# Binder mutations at an interface with 3-dehydroquinate dehydratase

The target was 3-dehydroquinate dehydratase from *Bacillus cereus*.

Target sequence: MKKVLLVNGPNLNRLGVREVNVYGKGTLATLEADMKQEAETMGVELECFQSNHEGAIIDRIHEAEDIYEGIILNPGAFTHYSYAIRDAIASISIPVIEVHISNIHQRESFRHESVTAAVCAGQIVGFGFYGYKLALFALMEKLREA

Starting binder sequence: HSNKKVIMKVKLEPKGDVSPQVIKLTMEFLEIAFELLSANVDDPELDGDVLVVIFDDEKGNTLKATVPVRVVPKGEQ

Predicted starting complex, target first:
């Protein structure tokens, strides 16, 4: 059975509380439950991790290389300035698909830059929680072709 | 059974000499996206949103798909 890690970065534990008109009504708990159910239908074991701490995310990415076949990553605000997370992604051999709930390219200009996307296998933005399901499909299809 | 349907208007933007494998992955992704969004056509947050996906090959060439989504009554066109 293939294993996949879902990583949600800073403040994503606040989904459903703030900026509902940007991020929707769903919570982190409902996202994780929906994603585990989707993975189960695909024969995939999905593990979920969320942290507000850059170092914890980096450590988890490093550990993932030996445990999982791929990572779905929403780095939150670290997307735009964390070269440390970028370097962590670049240092591992398993694919990472970057995902964002909103279309970051149509928001404030400081959100247009992703320092992490260039070291990921792909990026999916927009369409709320549906983007995570699409990222799982893209990751599994990429692994099937490898 | 909804009285609505999803319309996806896809714009593709290659950067570099994109591999056939990345093109195939992008097309399969868009097919699945259409099915997923169509299954959720009554979600009010779908209408007017834009899906952006970027895949790259091992040489750094990329294919970007920008997909504005509209939800319209069935029979409209």
């Amino acid at each position: 059975m293939k294993k996949v890690l879902l990583v949600n970065g800073p403040n994503l534990n606040r989904l459903g509380v703030r900026e509902v008109n940007v991020y929707g009504k769903g919570t982190l708990a409902t996202l994780e439950a929906d994603m585990k159910q989707e993975a189960e239908t695909m024969g995939v074991e999905l593990e979920c991790f969320q942290s507000n701490h850059e170092g914890a995310i980096i450590d988890r990415i490093h550990e993932a290389e030996d445990i999982y076949e791929g990572i779905i990553l929403n780095p939150g605000a670290f997307t735009h300035y964390s070269y440390a997370i970028r370097d962590a992604i670049a240092s591992i051999s398993i694919p990472v698909i970057e995902v964002h709930i909103s279309n970051i390219h149509q928001r404030e200009s400081f959100r247009h830059e992703s320092v992490t996307a260039a070291v990921c296998a792909g990026q999916i933005v927009g369409f709320g929680f549906y983007g995570y399901k699409l990222a799982l499909f893209a990751l599994m299809e990429k692994l099937r072709e490898a | 059974h909804s009285n609505k349907k999803v319309i996806m208007k896809v714009k593709l933007e290659p950067k570099g000499d994109v591999s056939p494998q990345v093109i195939k992955l992008t097309m399969e992704f868009l097919e699945i996206a259409f099915e997923l969004l169509s299954a959720n056509v009554d979600d009010p947050e779908l209408d007017g949103d834009v899906l952006v996906v970027i895949f790259d090959d091992e040489k750094g060439n990329t294919l970007k798909a920008t997909v504005p989504v509209r939800v319209v009554p069935k029979g409209e066109q």

All structures and binding effects described here were predicted by computation, and none was measured.

## Binder helix 1 and strand 2

Round 1 gave the binder isoleucine in place of Leu36, tryptophan in place of Asn40 and phenylalanine in place of Val52. Predicted binding was far weaker. On helix 1, Leu36 had rested against target Tyr130, Lys133 and Leu134, and Asn40 had hydrogen-bonded to that tyrosine. Val52, on strand 2, had paired its backbone with target Val125. The variant could not be placed reliably, and the starting sequence remained the working design.

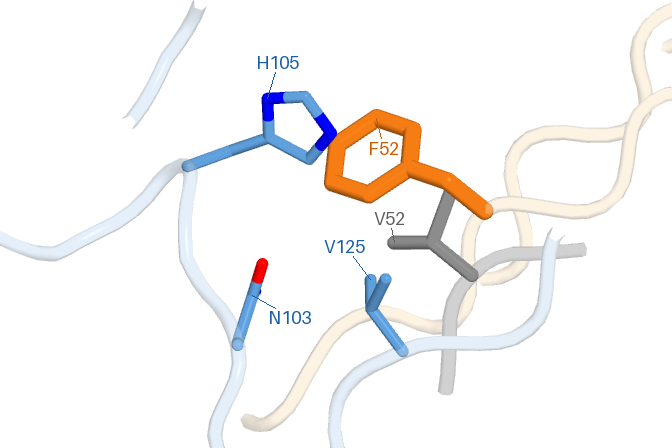
Phenylalanine (orange) in place of binder Val52 (gray), with target Asn103, His105 and Val125 (blue). In every panel, a dashed line is a polar contact in that particular model; the text follows the consensus of the predictions, so the two can differ.

Round 2 introduced threonine in place of Ile54 and arginine in place of Asp56, and predicted binding was greatly reduced. These strand 2 positions had formed backbone hydrogen bonds with target Gln123 and Ala121, respectively. Such bonds need no particular side chain, and with no dependable model of the variant, the contacts did not explain the loss.

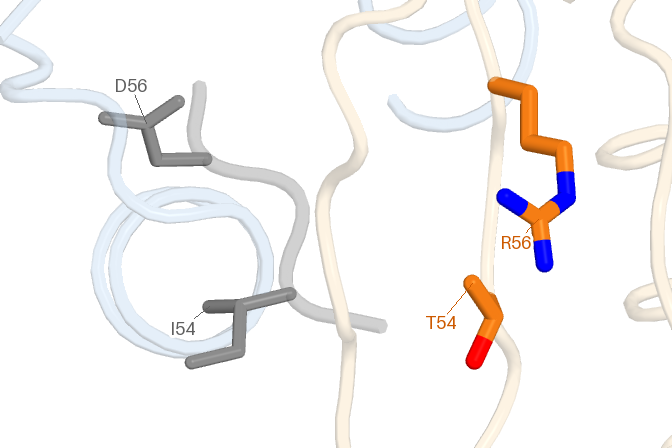
Threonine in place of binder Ile54 and arginine in place of Asp56, with the earlier binder superimposed on the new pose.

In round 3, glutamine in place of Glu28, tyrosine in place of Asn40 and leucine in place of Phe55 were predicted to destabilize the complex severely. The helix lost a negative charge near target Glu141 and Glu145, but also the asparagine bonded to target Tyr130. The strand lost a ring that had lain against target Gly122 and Ala138. The new binding geometry was uncertain, and these effects could not be separated.

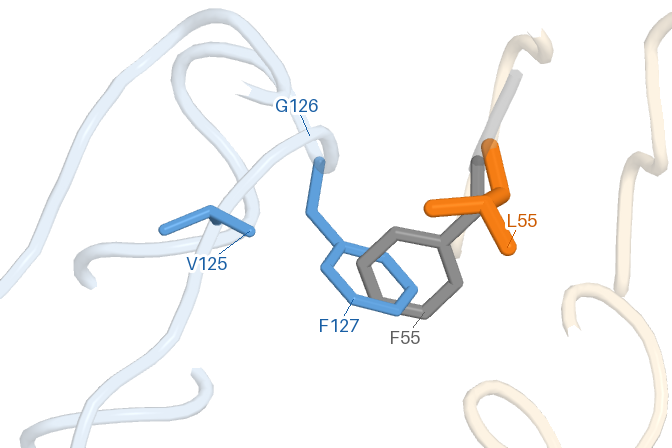
Leucine in place of binder Phe55, with target Val125, Gly126 and Phe127 and the earlier binder overlaid on the new pose.

Round 4 tested a single mutation, proline in place of Leu51. Predicted binding was much weaker. The leucine had reached from strand 2 to target Phe127 and Leu134. Proline lacks an amide hydrogen and restricts the backbone, so it may have distorted the strand, although no trustworthy structure was obtained to show this.

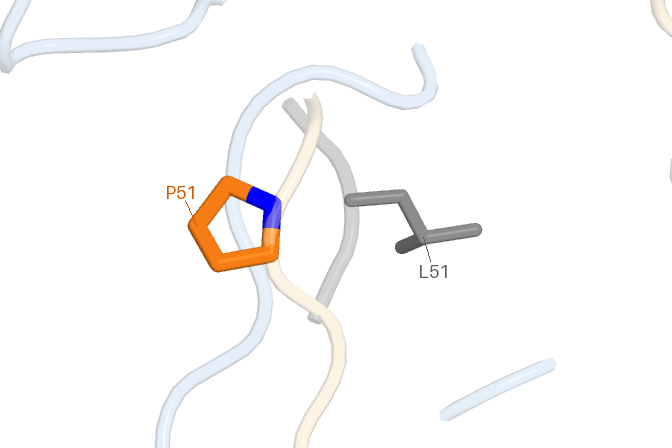
Proline in place of binder Leu51, with the earlier binder superimposed on the new pose.

Round 5 combined tryptophan in place of Leu37, threonine in place of Leu51 and methionine in place of Val53, which sharply reduced predicted binding. All three original residues had made nonpolar contacts: Leu37 with target Phe127 and Tyr130, Leu51 with target Phe127 and Leu134, and Val53 with target Ile124. Reshaping helix and strand together may have spoiled this fit, but the variant's placement was unresolved.

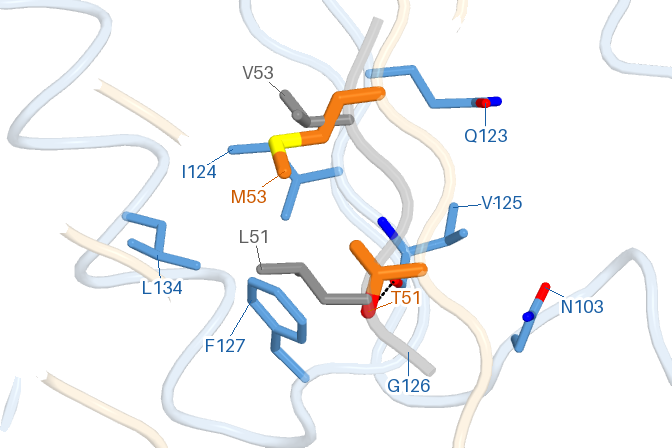
Threonine in place of binder Leu51 and methionine in place of Val53, with target residues including Ile124, Phe127 and Leu134.

Round 6 brought lysine in place of Leu37, serine in place of Glu45 and leucine in place of Phe55. The set was predicted to destabilize the complex greatly. Binder Glu45, in a loop, had only grazed target Gly24, whereas the other two residues had made hydrophobic contacts. A charge beside target Phe127 and Tyr130 could have been costly, as could the lost ring, but no reliable model distinguished these possibilities.

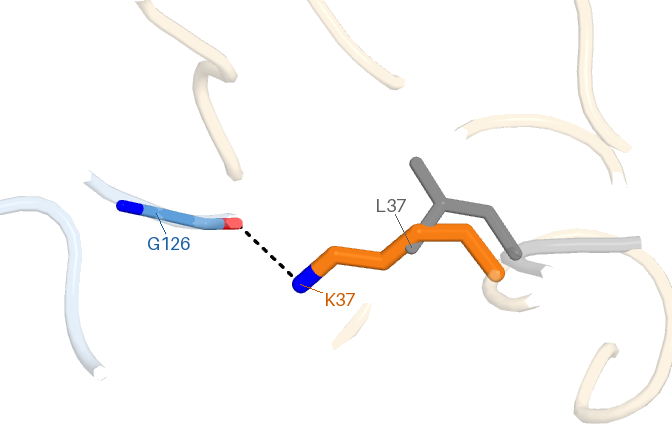
Lysine in place of binder Leu37, with target Gly126 and the earlier binder overlaid on the new pose.

With tryptophan in place of Phe29, tyrosine in place of Leu37 and valine in place of Phe55, round 7 gave far weaker predicted binding. Binder Phe29 had sat against target Ile124, Leu134 and Ala138. Larger helix residues might have crowded the interface, and valine might have left a gap beside the strand, though the modelled arrangement was too uncertain to tell. The working design was still the starting sequence.

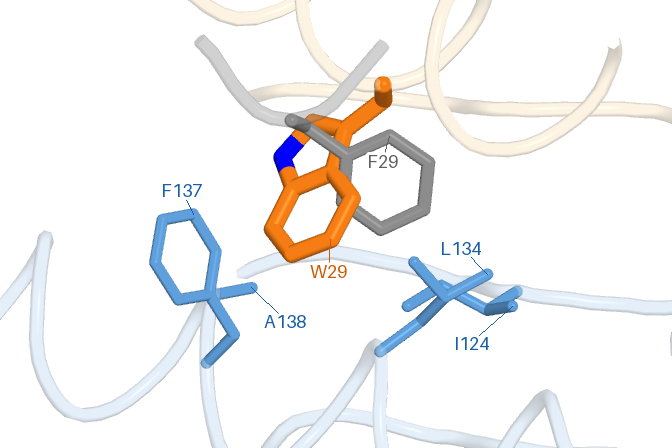
Tryptophan in place of binder Phe29, with target Ile124, Leu134, Phe137 and Ala138.

## The ends of binder strand 2

Round 8 tested arginine in place of Asp56 alone. Predicted binding was far stronger, and the mutation was carried forward. Arginine kept the backbone hydrogen bond to target Ala121, while also lying against target Ala118 and hydrogen-bonding to its backbone. Its long side chain can donate hydrogen bonds, unlike that of aspartate, which probably explained the gain. Elsewhere, binder Leu51 lost contact with target Leu134.

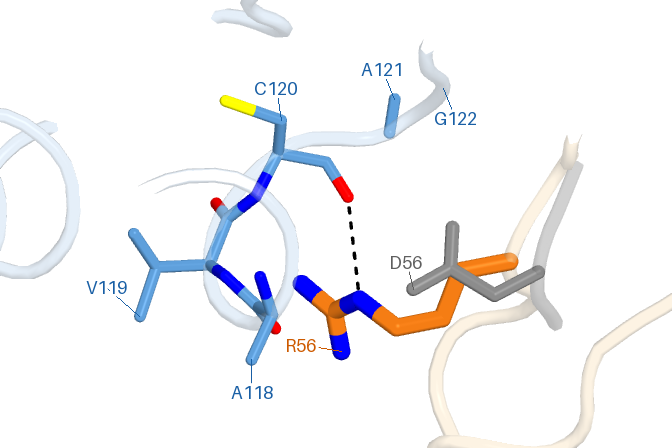
Arginine in place of binder Asp56, with target Ala118 through Gly122.

Round 9 added methionine in place of Asp49 and threonine in place of Ile54. Predicted binding was slightly improved, and both entered the working design. Asp49 had by then only brushed target Gly126 and Phe127, whereas methionine settled against the Phe127 ring, a suitable partner for a nonpolar side chain. Thr54 preserved the backbone bond to target Gln123, and binder Leu37 lost contact with target Tyr130. This sequence differed from the round 2 variant only by Met49, suggesting that the strand mutations depended on context, although the contacts did not account for so large a difference.

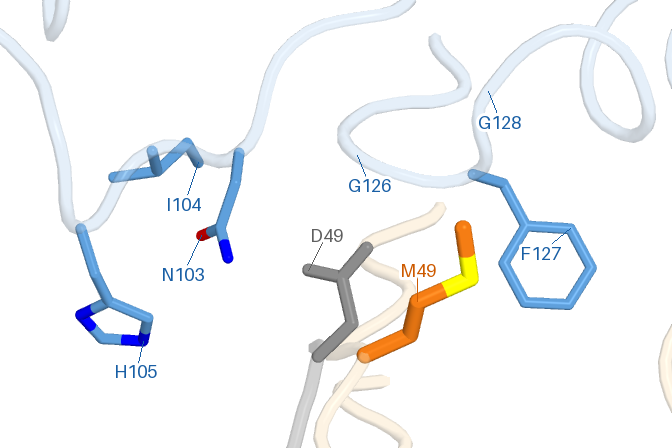
Methionine in place of binder Asp49, with target residues including Asn103, Gly126 and Phe127.

## The target's acidic edge and hydrophobic patch

In round 10, lysine in place of Leu25 was predicted to destabilize the complex markedly. This helix 1 leucine had contacted target Ala138 and Glu141. Lysine instead formed a salt bridge with target Glu145, and binder Val53 lost contact with target Ile124. New contacts from binder Leu37 to target Tyr130 and from binder Val52 to target His105 also appeared. The lost nonpolar packing seemed to outweigh these gains, perhaps because an ion pair must compete with water.

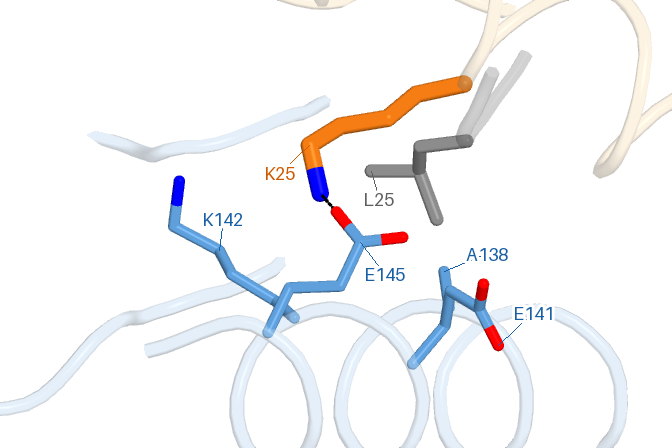
Lysine in place of binder Leu25, with target Ala138, Glu141, Lys142 and Glu145.

Round 11 introduced histidine in place of Gln21, methionine in place of Asn40 and valine in place of Arg56. Predicted binding was greatly reduced. On helix 1, Gln21 had scarcely reached target Glu145, and Asn40 had leaned on target Tyr130. Valine could not reproduce the arginine side chain's hydrogen bonding at target Ala118, a plausible cost, but the mutation was not isolated and the complex could not be modelled with confidence.

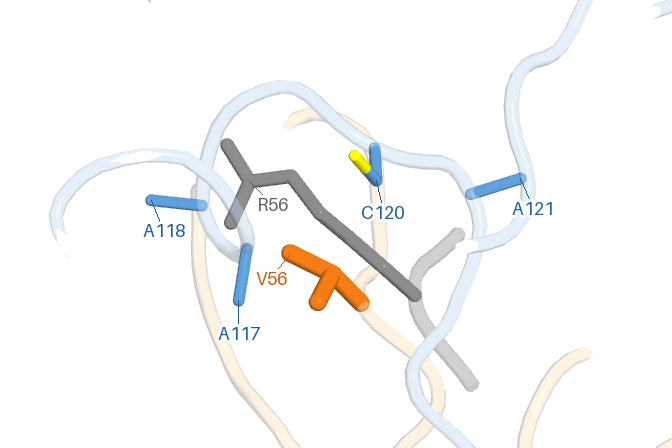
Valine in place of binder Arg56, with target Ala117, Ala118, Cys120 and Ala121.

Round 12 combined tyrosine in place of Phe29, tyrosine in place of Val52 and leucine in place of Thr54, and predicted binding was much weaker. Tyr29 still met target Ile124, Leu134 and Ala138, both strand positions kept their backbone bonds, and Tyr52 additionally reached target Asn103 and His105. Contacts also grew around target Phe127 and Tyr130, while binder Leu36 lost target Lys133 and binder Val53 lost target Ile124. Burial of the Tyr29 hydroxyl among nonpolar residues may have been unfavorable, but the contacts gave no clear explanation.

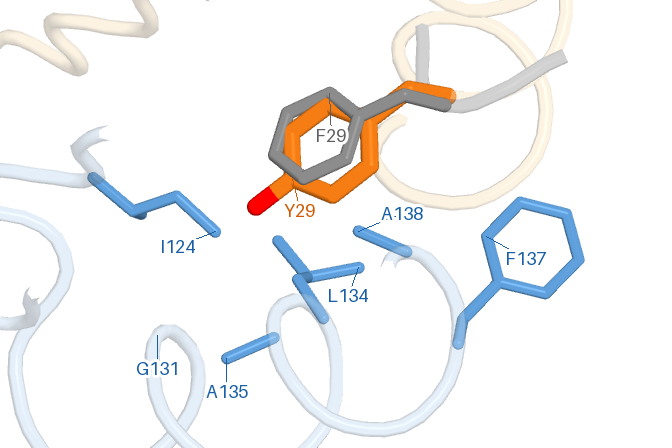
Tyrosine in place of binder Phe29, with target residues including Ile124, Leu134 and Ala138.

In round 13, arginine in place of Glu28, serine in place of Glu45 and glycine in place of Leu51 were predicted to stabilize the complex. All three were carried forward. Arg28 stayed against target Glu141 and removed a negative charge near target Glu141 and Glu145, plausibly relieving repulsion. Ser45 only skimmed target Tyr130, and Gly51 gave up the leucine's packing with target Phe127. That ring gained binder Phe29 and Val67 as partners, while binder Leu37 shifted from it to target Tyr130 and Phe29 left target Ala138. No single mutation could be credited.

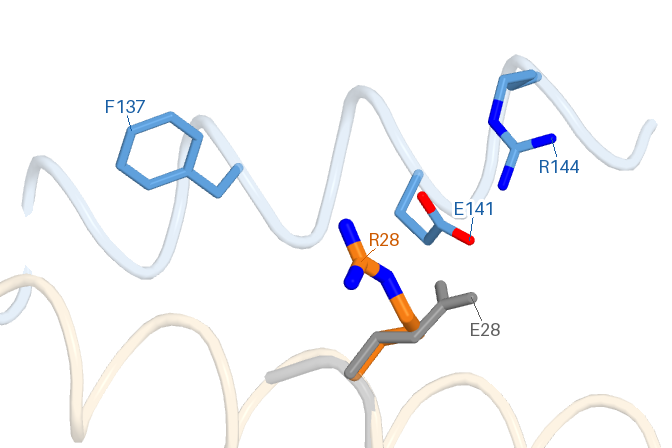
Arginine in place of binder Glu28, with target Phe137, Glu141 and Arg144.

Round 14 tested lysine in place of Arg28 and left predicted binding essentially unchanged. Lysine also lay against target Glu141, and binder Gln21 gained contact with target Glu145. Either long, positive side chain appeared to suit this acidic edge, and the working design kept arginine.

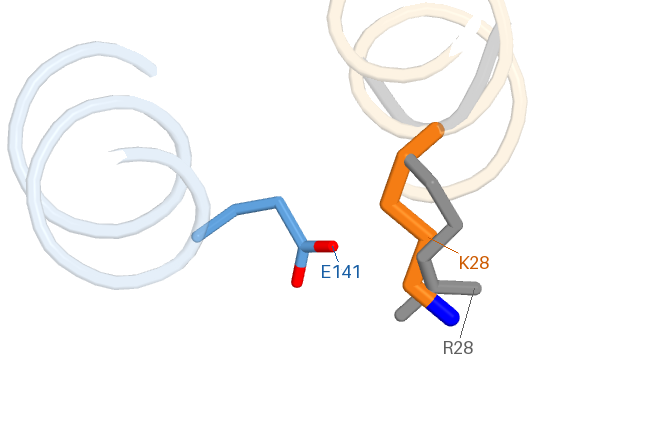
Lysine in place of binder Arg28, with target Glu141.

## The interface as a whole

The best design came from round 13, with far stronger predicted binding than the start. It carried Arg28, Ser45, Met49, Gly51, Thr54 and Arg56.

Final binder sequence: HSNKKVIMKVKLEPKGDVSPQVIKLTMRFLEIAFELLSANVDDPSLDGMVGVVTFRDEKGNTLKATVPVRVVPKGEQ

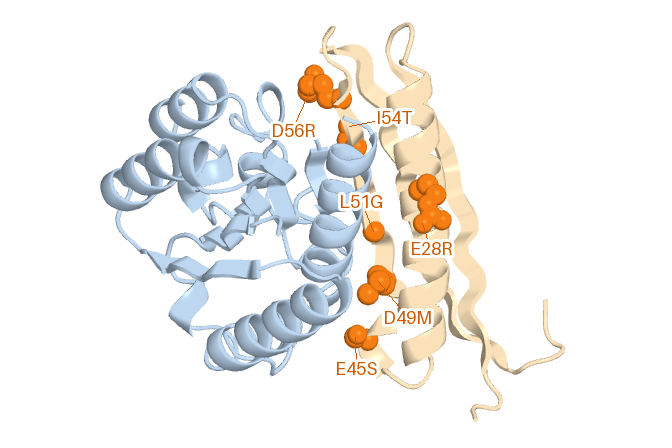
The final complex, with the target in pale blue, the binder in pale orange and side chains that differ from the start as orange spheres.

The predictions favored a binder strand whose positions 52, 54 and 56 paired through their backbones with target Val125, Gln123 and Ala121. Arginine at binder position 56, reaching target Ala118, gave the clearest single gain. Methionine suited position 49 beside target Phe127, and position 51 tolerated glycine in combination with other mutations.

They also favored a nonpolar binder face, formed by Leu25, Phe29, Ile32, Ala33, Leu36 and Leu37 on the helix and Val53 and Phe55 on the strand. This covered target Ile124, Phe127, Tyr130, Leu134, Phe137 and Ala138, while binder Asp43 hydrogen-bonded to the tyrosine. Near target Glu141, arginine and lysine served about equally at binder position 28.

The predictions argued most directly against proline at binder position 51 and lysine at position 25, even when the latter made a salt bridge. Replacements of binder Phe29, Leu37, Asn40, Val52, Val53 or Phe55 always accompanied much weaker predicted binding, but were tested only in combination, so the case for keeping each was less certain.